# Nanobody variants against a SUF system NifU family Fe-S cluster assembly protein

Target, from Verrucomicrobiota: MDLDQLYQDILLDHSRHPRHHGACAGETHRARAENPTCGDEVEVHLRLSPEGRVAEVTFTGQGCALSQASASLLTTKVRGKPQPAALVLANQVHRLLCGEGLPPAELEALGDLQALQGAARYPQRVKCASLAWQALGQALSRPGGQAGA

Starting nanobody, numbered sequentially along the chain: QVQLQESGGGLVQAGGSLRLSCTVSGRTSGTAAMGWFRQAAGKGREFVAAMNWDGSSTYHTDSVKGRFTISKDSAKNTMYLQMNSLKPEDTAVYYCAHLYFDLGPGVIFFWDNWGQGTQVTVSS

The two are predicted to dock like this:
């Protein structure tokens, strides 16, 4: 199987069948990121448990297939993680999108998020793929337990 | 802006210990989490340990779990990495970095805010 075709299929699936799209029951944190050049926007909604785990994560907003697929992938990978682990994952995704070579074990652990690495070749696509992860980082930056506003 | 300074590296025998420090200066409001990364010669920069800035939780990569402990001194804006039971494969330049930093509305996630790095060399 061609890896480029596999990655395209993953992105297409997530754009057509977004995971955890919509409202977040018991939401404790949220943040929105947007690309002013094209008008794409992604809002990430979180429920953090008292122990600091991402108990639930959803996304809303509008945009190109890549921004929506990236947000969908985010929800599948971040759910259940402690806050610092979710931010490590966001760090790794950002490095992937900027074309930095990740160690092989870290790259393998990303799973389907590897589908995003093709965006690194195109600066405009990097912005689209980054929106959900920027929103996640912003949401998690807020003081604990309450949605920032 | 925000400045990061690592210190505490050096040469140590296998089985020994070192404590690395990362001093954060400049604007620190909005820091969500920080971490330690390392880069061995000819390899990519790999994640070692992270903590949220309020100290409430930590996360370590499996290869250092039980040997390395991330912590901070909230009074001094200083993050630490206590490294025990050091092995030759821990030899690397160690960097501290923000995992995410919120500079206000519309500010994007910044990656290139690394410290200068501190060399750790573990001899057999």
């Amino acid at each position: 199987m061609d890896l480029d075709q596999l990655y395209q299929d993953i992105l297409l699936d997530h754009s057509r069948h977004p995971r955890h799209h919509g409202a977040c029951a018991g939401e404790t944190h949220r943040a929105r990121a947007e690309n002013p050049t094209c008008g794409d926007e992604v809002e990430v909604h979180l429920r953090l448990s008292p122990e600091g785990r991402v108990a639930e994560v959803t996304f809303t907003g509008q945009g190109c297939a890549l921004s929506q697929a990236s947000a969908s992938l985010l929800t599948t990978k971040v759910r259940g993680k402690p806050q610092p682990a979710a931010l490590v994952l966001a760090n790794q995704v950002h490095r992937l999108l900027c074309g930095e070579g990740l160690p092989p074990a870290e790259l393998e652990a990303l799973g389907d998020l590897q589908a995003l690495q093709g965006a690194a070749r195109y600066p405009q696509r990097v912005k689209c793929a980054s929106l959900a992860w920027q929103a996640l980082g912003q949401a998690l930056s807020r003081p604990g337990g309450q949605a920032g506003a | 802006q925000v400045q990061l300074q690592e210190s505490g590296g050096g040469l140590v025998q296998a089985g020994g210990s070192l404590r690395l420090s990362c001093t954060v200066s400049g604007r620190t409001s909005g820091t969500a989490a920080m971490g330690w990364f390392r880069q061995a010669a000819g390899k990519g920069r790999e994640f070692v340990a992270a903590m949220n800035w309020d100290g409430s939780s930590t996360y370590h990569t499996d290869s250092v779990k039980g040997r390395f402990t991330i912590s901070k001194d909230s009074a001094k804006n200083t993050m630490y990495l206590q490294m025990n039971s050091l092995k030759p494969e821990d030899t690397a330049v160690y960097y501290c970095a923000h995992l995410y930093f919120d500079l206000g509305p519309g500010v994007i996630f910044f990656w290139d805010n690394w410290g200068q790095g501190t060399q750790v060399t573990v001899s057999s």

All structures and effects on binding are computed estimates, and none has been tested experimentally.

## Variant 1

Tyr59→Met/Tyr100→Val was predicted to destabilize the complex greatly, so the starting design remained the current lead. In CDR2, Tyr59 had covered target Pro84, Ala85 and Val88, whereas methionine reached only Ala85. In CDR3, Tyr100 had lain against target Leu87, Gly137 and Gln138 and hydrogen-bonded to the Gln134 backbone; valine kept no steady contact. The nanobody shifted, and its Arg45 lost a backbone hydrogen bond to target Arg95. Both broad rings probably supplied coverage that the smaller side chains could not.

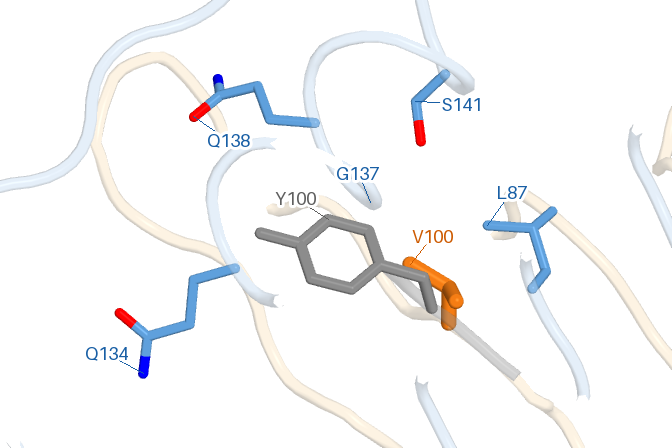
Tyr100→Val near target Leu87, Gln134, Gly137 and Gln138, with the old side chain gray, the new one orange and target residues blue. Each close-up shows one of several predicted models, with close polar atoms joined by dashes; the text counts only contacts that most of the models share.

## Variant 2

With Tyr59→Ser/Tyr100→Thr, the modelled interaction got far weaker. No reliable pose emerged, leaving the new contacts unknown. Both replacements kept a hydroxyl but gave up tyrosine's ring and reach, suggesting that a hydroxyl alone was a poor substitute.

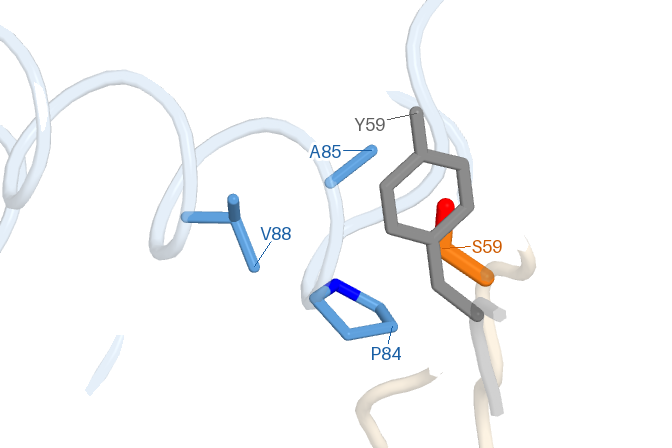
Tyr59→Ser beside target Pro84, Ala85 and Val88.

## Variant 3

Asp102→Asn/Ile108→Tyr, both in CDR3, came out ahead in the prediction and became the current lead. Tyr108 rested against target Gln134, as isoleucine had. Asn102 still grazed target Gln138 and Ser141 but no longer Arg142, and binder Phe110 gained contact with target Ala90. A broader side chain at 108 or the removal of a charge at 102 may have helped the loop settle.

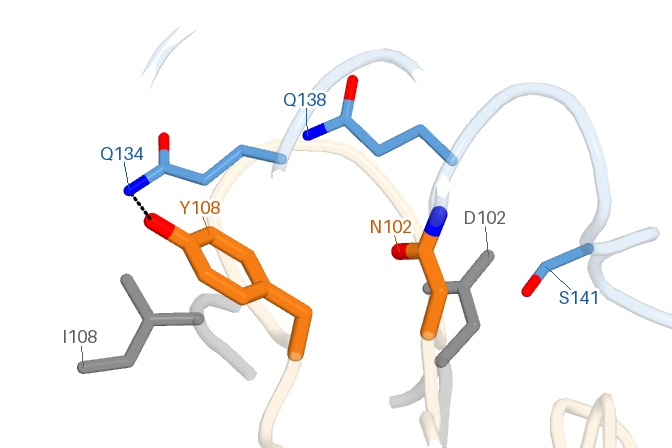
Ile108→Tyr and Asp102→Asn near target Gln134, Gln138 and Ser141, with the old binder superposed on the new pose.

## Variant 4

Predicted affinity decreased sharply with Ala50→Phe/Tyr100→Gln/Tyr108→Trp, which could not be docked with confidence. CDR2 Ala50 had lightly touched target Pro84 and Val88, so phenylalanine may have crowded that spot. The variant also removed the Tyr100 ring from target Gly137 and Gln138 and enlarged the residue facing Gln134. Any of these could have been responsible.

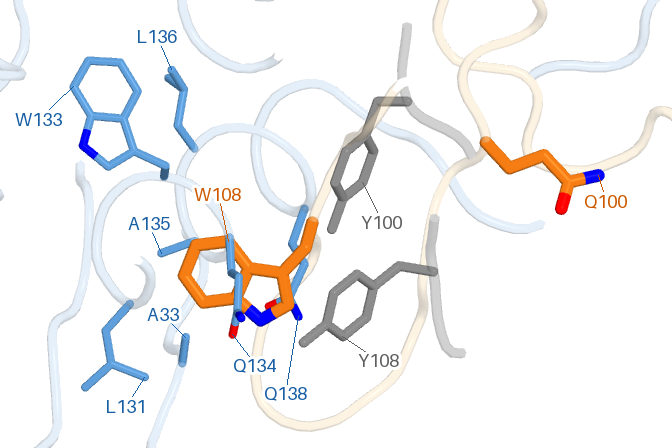
Tyr108→Trp and Tyr100→Gln near target Trp133, Gln134 and Gln138, superposed on the earlier design's pose.

## Variant 5

Ser57→Asn/Asn102→Asp/Gly104→Ile fell far behind in the prediction. Its placement on the target was uncertain. CDR2 Ser57 had sat against target Pro84, while CDR3 Gly104 had no steady contact. Aspartate at 102 had already been compatible with a defined pose, which casts more suspicion on the larger residue at 57 or the loss of a flexible glycine.

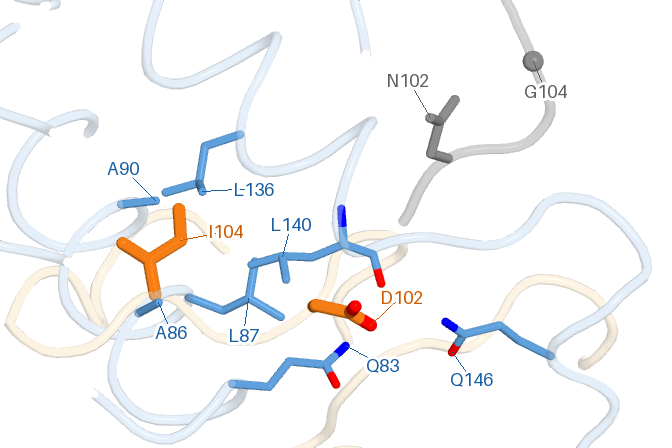
Asn102→Asp and Gly104→Ile near target Gln83, Leu87 and Leu140, superposed on the earlier design's pose.

## Variant 6

Under Thr28→Tyr/Met51→Phe, the modelled interface deteriorated severely. No dependable pose was found. CDR1 Thr28 had made no lasting target contact and CDR2 Met51 had only brushed target Pro84, so the contacts do not explain the result.

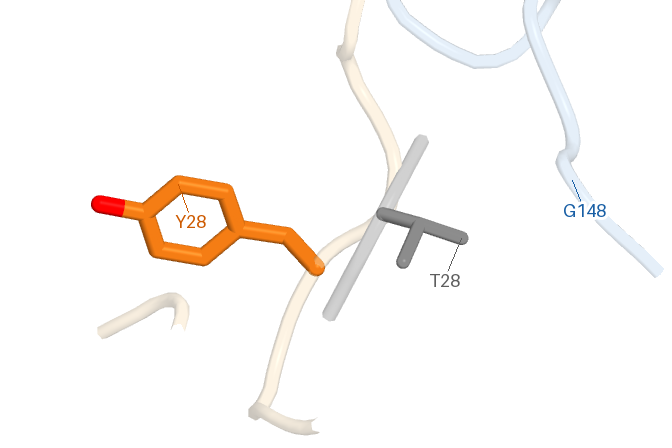
Thr28→Tyr near target Gly148, superposed on the earlier design's pose.

## Variant 7

Gly30→Asp/Tyr59→Glu was predicted to destabilize the complex strongly, and its binding mode was unresolved. CDR1 Gly30 had only skimmed target Ser141. Glutamate at 59 put a charge in place of the ring covering target Pro84, Ala85 and Val88, a likely mismatch for that nonpolar patch, although Asp30 may also have contributed.

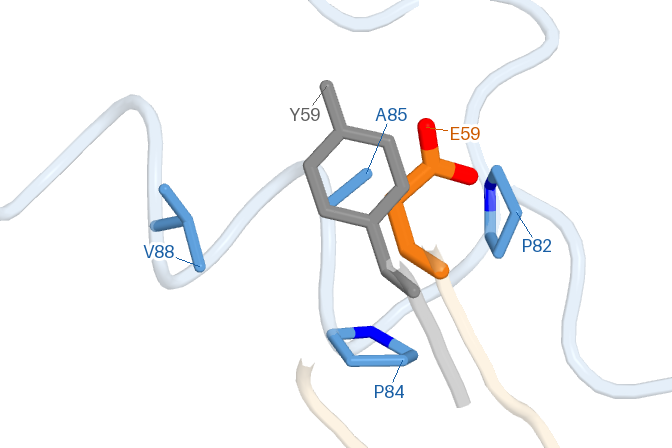
Tyr59→Glu beside target Pro82, Pro84, Ala85 and Val88.

## Variant 8

Ala32→Ile/Val107→Gly/Asp112→Ser increased predicted affinity and was carried forward as the current lead. In CDR1, Ala32 had met target Ser141, whereas isoleucine reached Leu87, a natural hydrophobic partner. In CDR3, position 107 went from no steady contact to grazing target His94, and 112 had none before or after.

The pose shifted, bringing binder Phe101 against target Gly137 and Gln138, and binder Leu103 against Gln138. Binder Ala33 and Leu99 lost their packing with target Leu87 and Val88, respectively, and the Arg45 hydrogen bond to target Arg95 disappeared. The benefit may have come from this reseating as a whole.

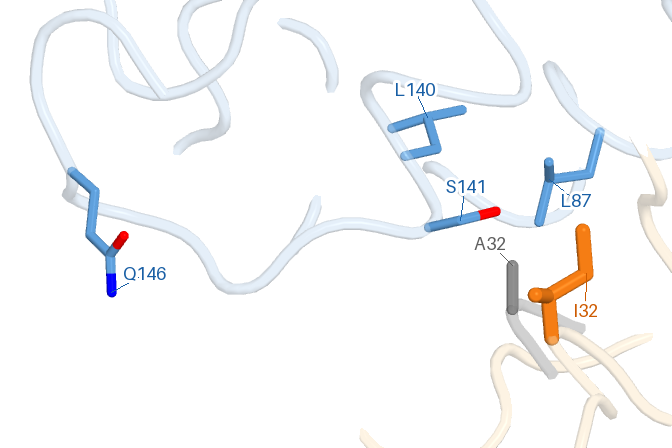
Ala32→Ile near target Leu87, Leu140 and Ser141.

## Variant 9

The modelled interaction got weaker with Phe101→Leu/Tyr108→Phe. Leu101 kept target Gly137 and Gln138 but lost Gln134. Phe108 stayed against target His94 but lacked tyrosine's packing and hydrogen bond with Gln134. Binder Phe109 gained contact with target Trp133, yet this apparently did not compensate for both replacements letting go of Gln134.

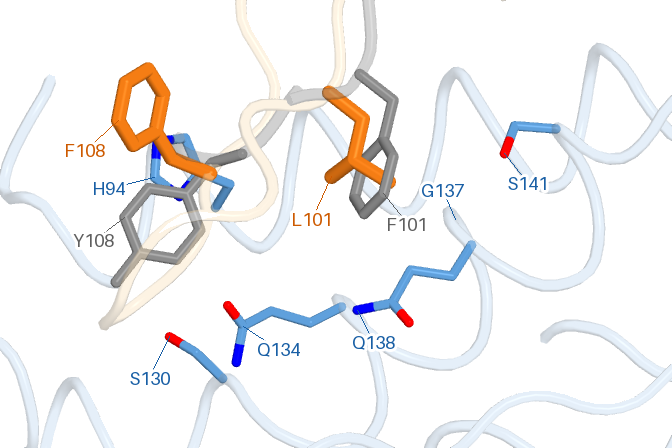
Phe101→Leu and Tyr108→Phe near target His94, Gln134, Gly137 and Gln138.

## Variant 10

Ala33→Trp/Ser57→Asn came out far behind in the prediction, with no trustworthy pose. CDR1 Ala33 had been in slight contact with target Leu87, where there may have been too little room for tryptophan. Asn57, replacing the serine against target Pro84, had also appeared in variant 5, so bulk at 33 was not the only suspect.

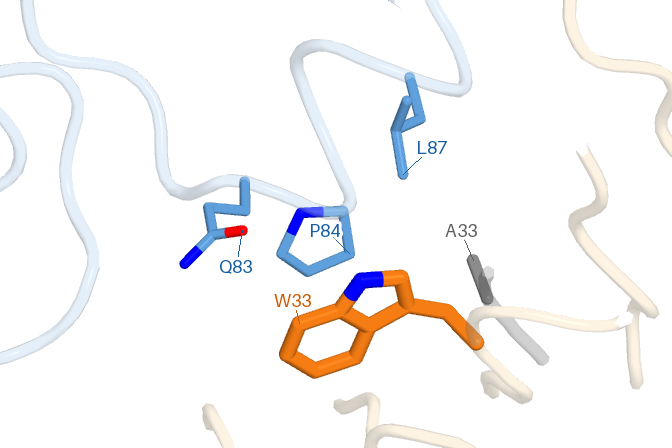
Ala33→Trp near target Gln83, Pro84 and Leu87.

## Variant 11

With Ile32→Met/Ser57→Trp, predicted affinity decreased steeply. The complex had no well-defined arrangement. Methionine replaced the branched side chain against target Leu87 with a more flexible one, and tryptophan added considerable bulk beside target Pro84. Together with the Asn57 variants, this suggested limited room at 57, though that position was never changed alone.

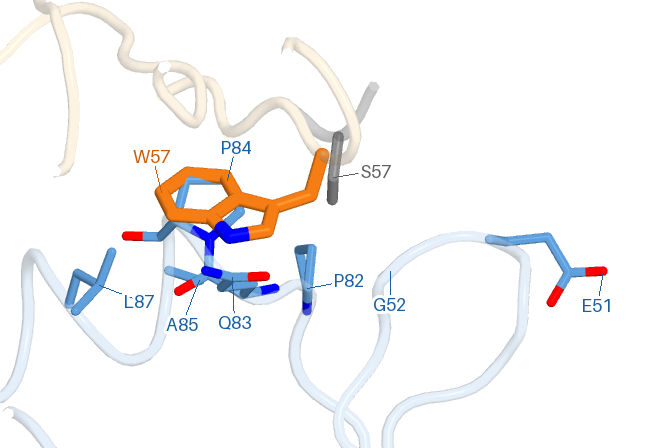
Ser57→Trp near target Glu51, Gly52, Pro82 and Pro84, superposed on the earlier design's pose.

## Variant 12

Phe101→Ile/Tyr108→Ile/Phe109→Trp made the modelled interface deteriorate markedly. Ile101 retained only target Gly137, and Ile108 merely brushed target Ser130 and Gln134, without tyrosine's hydrogen bond or His94 contact. Trp109 kept target Leu87, Ala90 and Gly137 and added Trp133, but lost both the packing and the backbone hydrogen bond with Asn91. Binder Trp111 also traded its hydrogen bond to Asn91 for packing. The loss of polar anchors along CDR3 was a plausible cause.

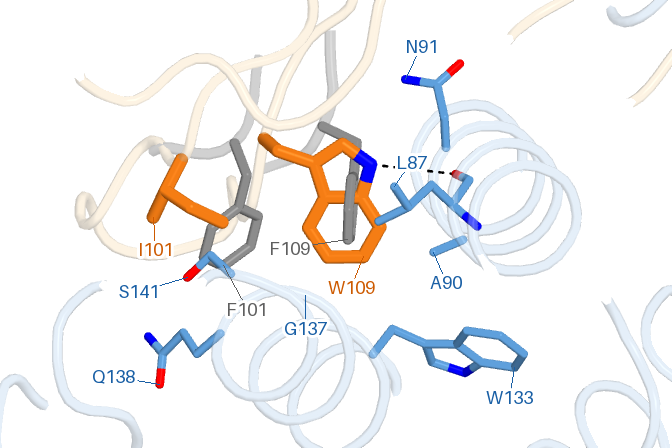
Phe109→Trp and Phe101→Ile near target Leu87, Asn91, Trp133 and Gly137.

## Variant 13

For Ile32→Leu/Tyr59→Arg, the modelled interaction got much weaker. No convincing pose remained. Leucine changed the shape of the side chain facing target Leu87 while keeping it hydrophobic. Arginine was the more drastic replacement, and its charge probably suited the nonpolar patch of target Pro84, Ala85 and Val88 poorly.

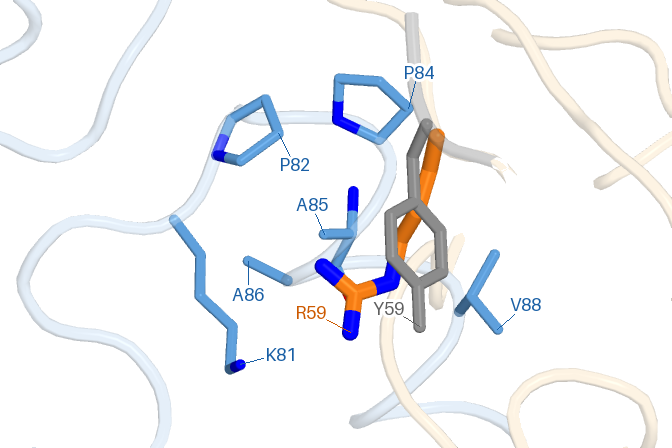
Tyr59→Arg near target Lys81, Pro84, Ala85 and Val88, superposed on the earlier design's pose.

## Variant 14

Ile32→Val/Phe110→Leu left predicted affinity about unchanged, and the current lead was kept. The shorter Val32 contacted target Ser141 instead of Leu87. CDR3 position 110 only grazed target Asn91 with either side chain. Binder Trp111 gained packing with Asn91 while binder Leu103 lost target Gln138, changes that may have offset each other.

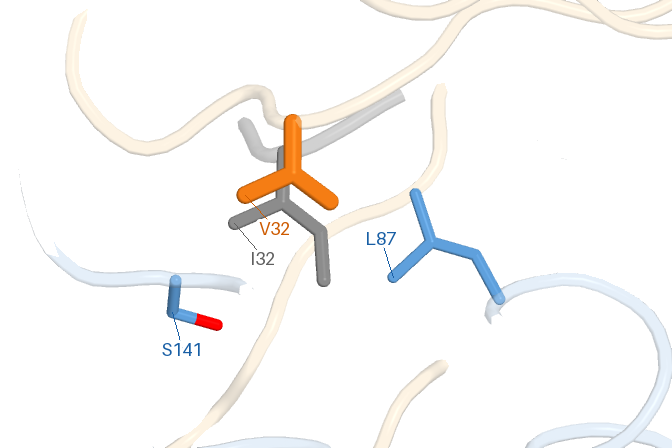
Ile32→Val beside target Leu87 and Ser141.

## Variant 15

The variant Thr58→Ala/Phe109→Leu was predicted to stabilize the complex and took over as the current lead. CDR2 position 58 lightly touched target Pro82 and Pro84 both before and after. Leu109 gave up target Ala90 but kept Leu87, Asn91 and Gly137, along with the backbone hydrogen bond to Asn91. Binder Ser57 and Leu103 lost packing with target Pro84 and Gln138, respectively. Leucine may have fitted more comfortably between the target's helices, but the contacts alone do not explain the gain.

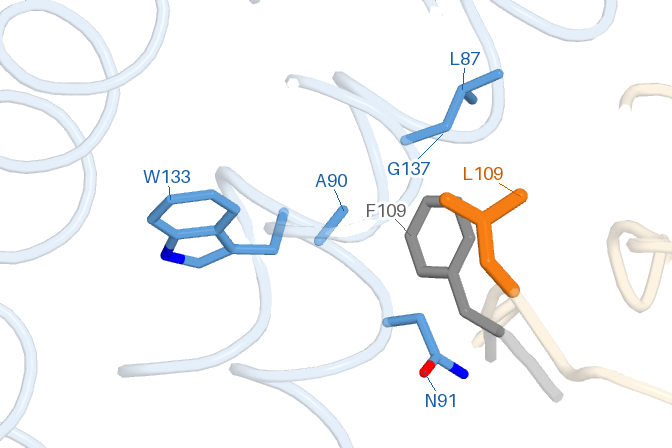
Phe109→Leu near target Leu87, Ala90, Asn91 and Gly137.

## Variant 16

Ile32→Arg/Leu109→Trp decreased predicted affinity substantially. Arg32 exchanged isoleucine's packing against target Leu87 and Ser141 for a hydrogen bond to the Ser141 backbone. Trp109 kept leucine's contacts, added target Leu140 and Ser141, and hydrogen-bonded to the Gly137 backbone. Binder Asn52 also gained a hydrogen bond to target Gln83 and packing with Pro84. The added contacts may have been outweighed by a poorly accommodated charge at 32 or strain around the large ring.

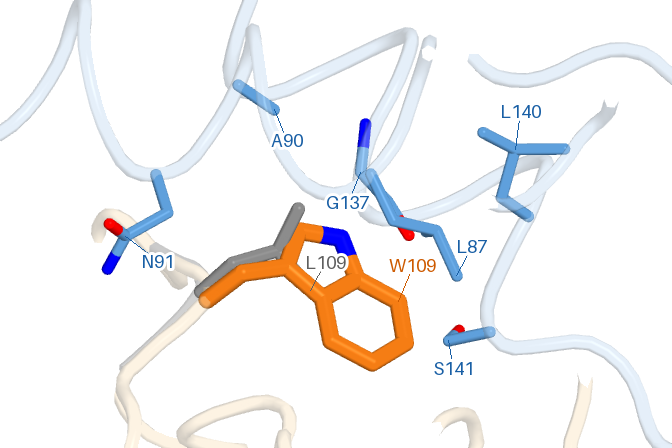
Leu109→Trp near target Leu87, Asn91, Gly137, Leu140 and Ser141.

## Variant 17

With Ala50→Met/Leu109→Lys, the modelled interface deteriorated greatly. Met50 packed against target Pro84, Leu87 and Val88, a region alanine had hardly reached, but Lys109 made no steady contact, losing Leu87, Asn91 and Gly137. Binder Asn52, Tyr108 and Phe110 gained target Pro84, Gln134 and Ala90, respectively, while binder Phe101 lost Ser141. A charged side chain was probably unable to take leucine's place in this largely nonpolar site.

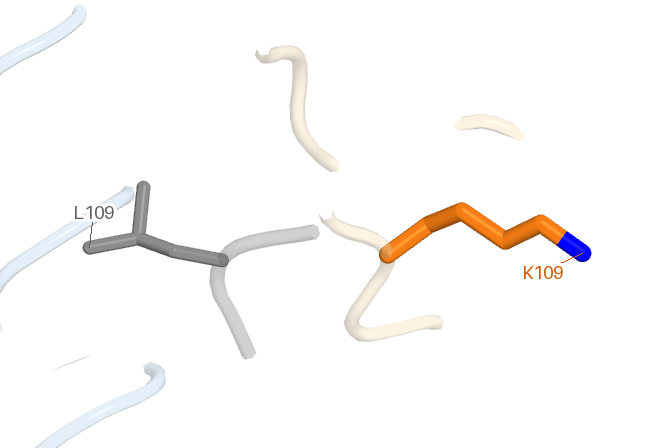
Leu109→Lys, with the old binder superposed on the new pose and no target residue near enough to draw.

## Final design

Variant 15 was the best overall and came out far ahead of the start in the prediction, with a confidently modelled interface. It carried Ala32→Ile/Thr58→Ala/Asp102→Asn/Val107→Gly/Ile108→Tyr/Phe109→Leu/Asp112→Ser.

Final sequence: QVQLQESGGGLVQAGGSLRLSCTVSGRTSGTIAMGWFRQAAGKGREFVAAMNWDGSSAYHTDSVKGRFTISKDSAKNTMYLQMNSLKPEDTAVYYCAHLYFNLGPGGYLFWSNWGQGTQVTVSS

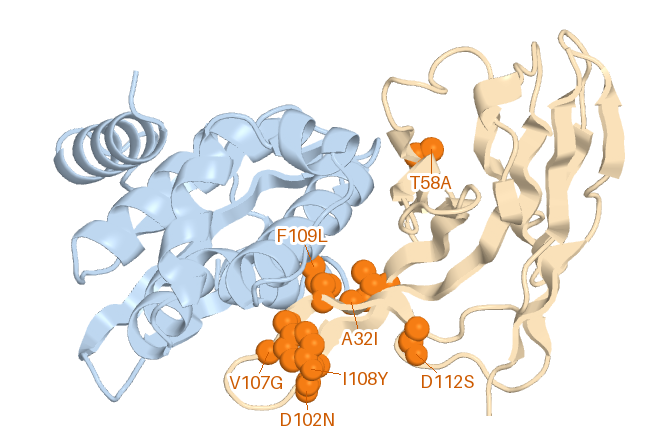
The final complex, with the target pale blue, the binder pale orange and side chains that differ from the start as orange spheres.

## What the predictions favored for this target

The predictions favored mostly hydrophobic coverage of two helical stretches of the target, Pro84 to His94 and Gln134 to Ser141. Binder Ile32, Leu99 and Leu109 converged on target Leu87, while Tyr59 covered Pro84, Ala85 and Val88. Binder Phe101 lay over target Gly137, Gln138 and Ser141, and Tyr108 against His94. Target Asn91 provided a polar anchor for binder Trp111 and the Leu109 backbone. At the edges, framework Phe47 met target Val88 and Glu106, framework Glu46 met Pro103, and binder Ser57 hydrogen-bonded to the Gly52 backbone.

Because replacements always came in groups, preferences at single positions remain inferences. The modelled results favored tyrosine at binder positions 59 and 108, phenylalanine at 101, isoleucine or valine at 32, leucine at 109, and small residues at 33, 50 and 57. Tyr100 appeared important in the early pose but was not among the main final contacts. The predictions argued against charges at 32, 59 and 109, tryptophan at 33, 57 and 109, and giving up the hydrogen bonds to target Asn91.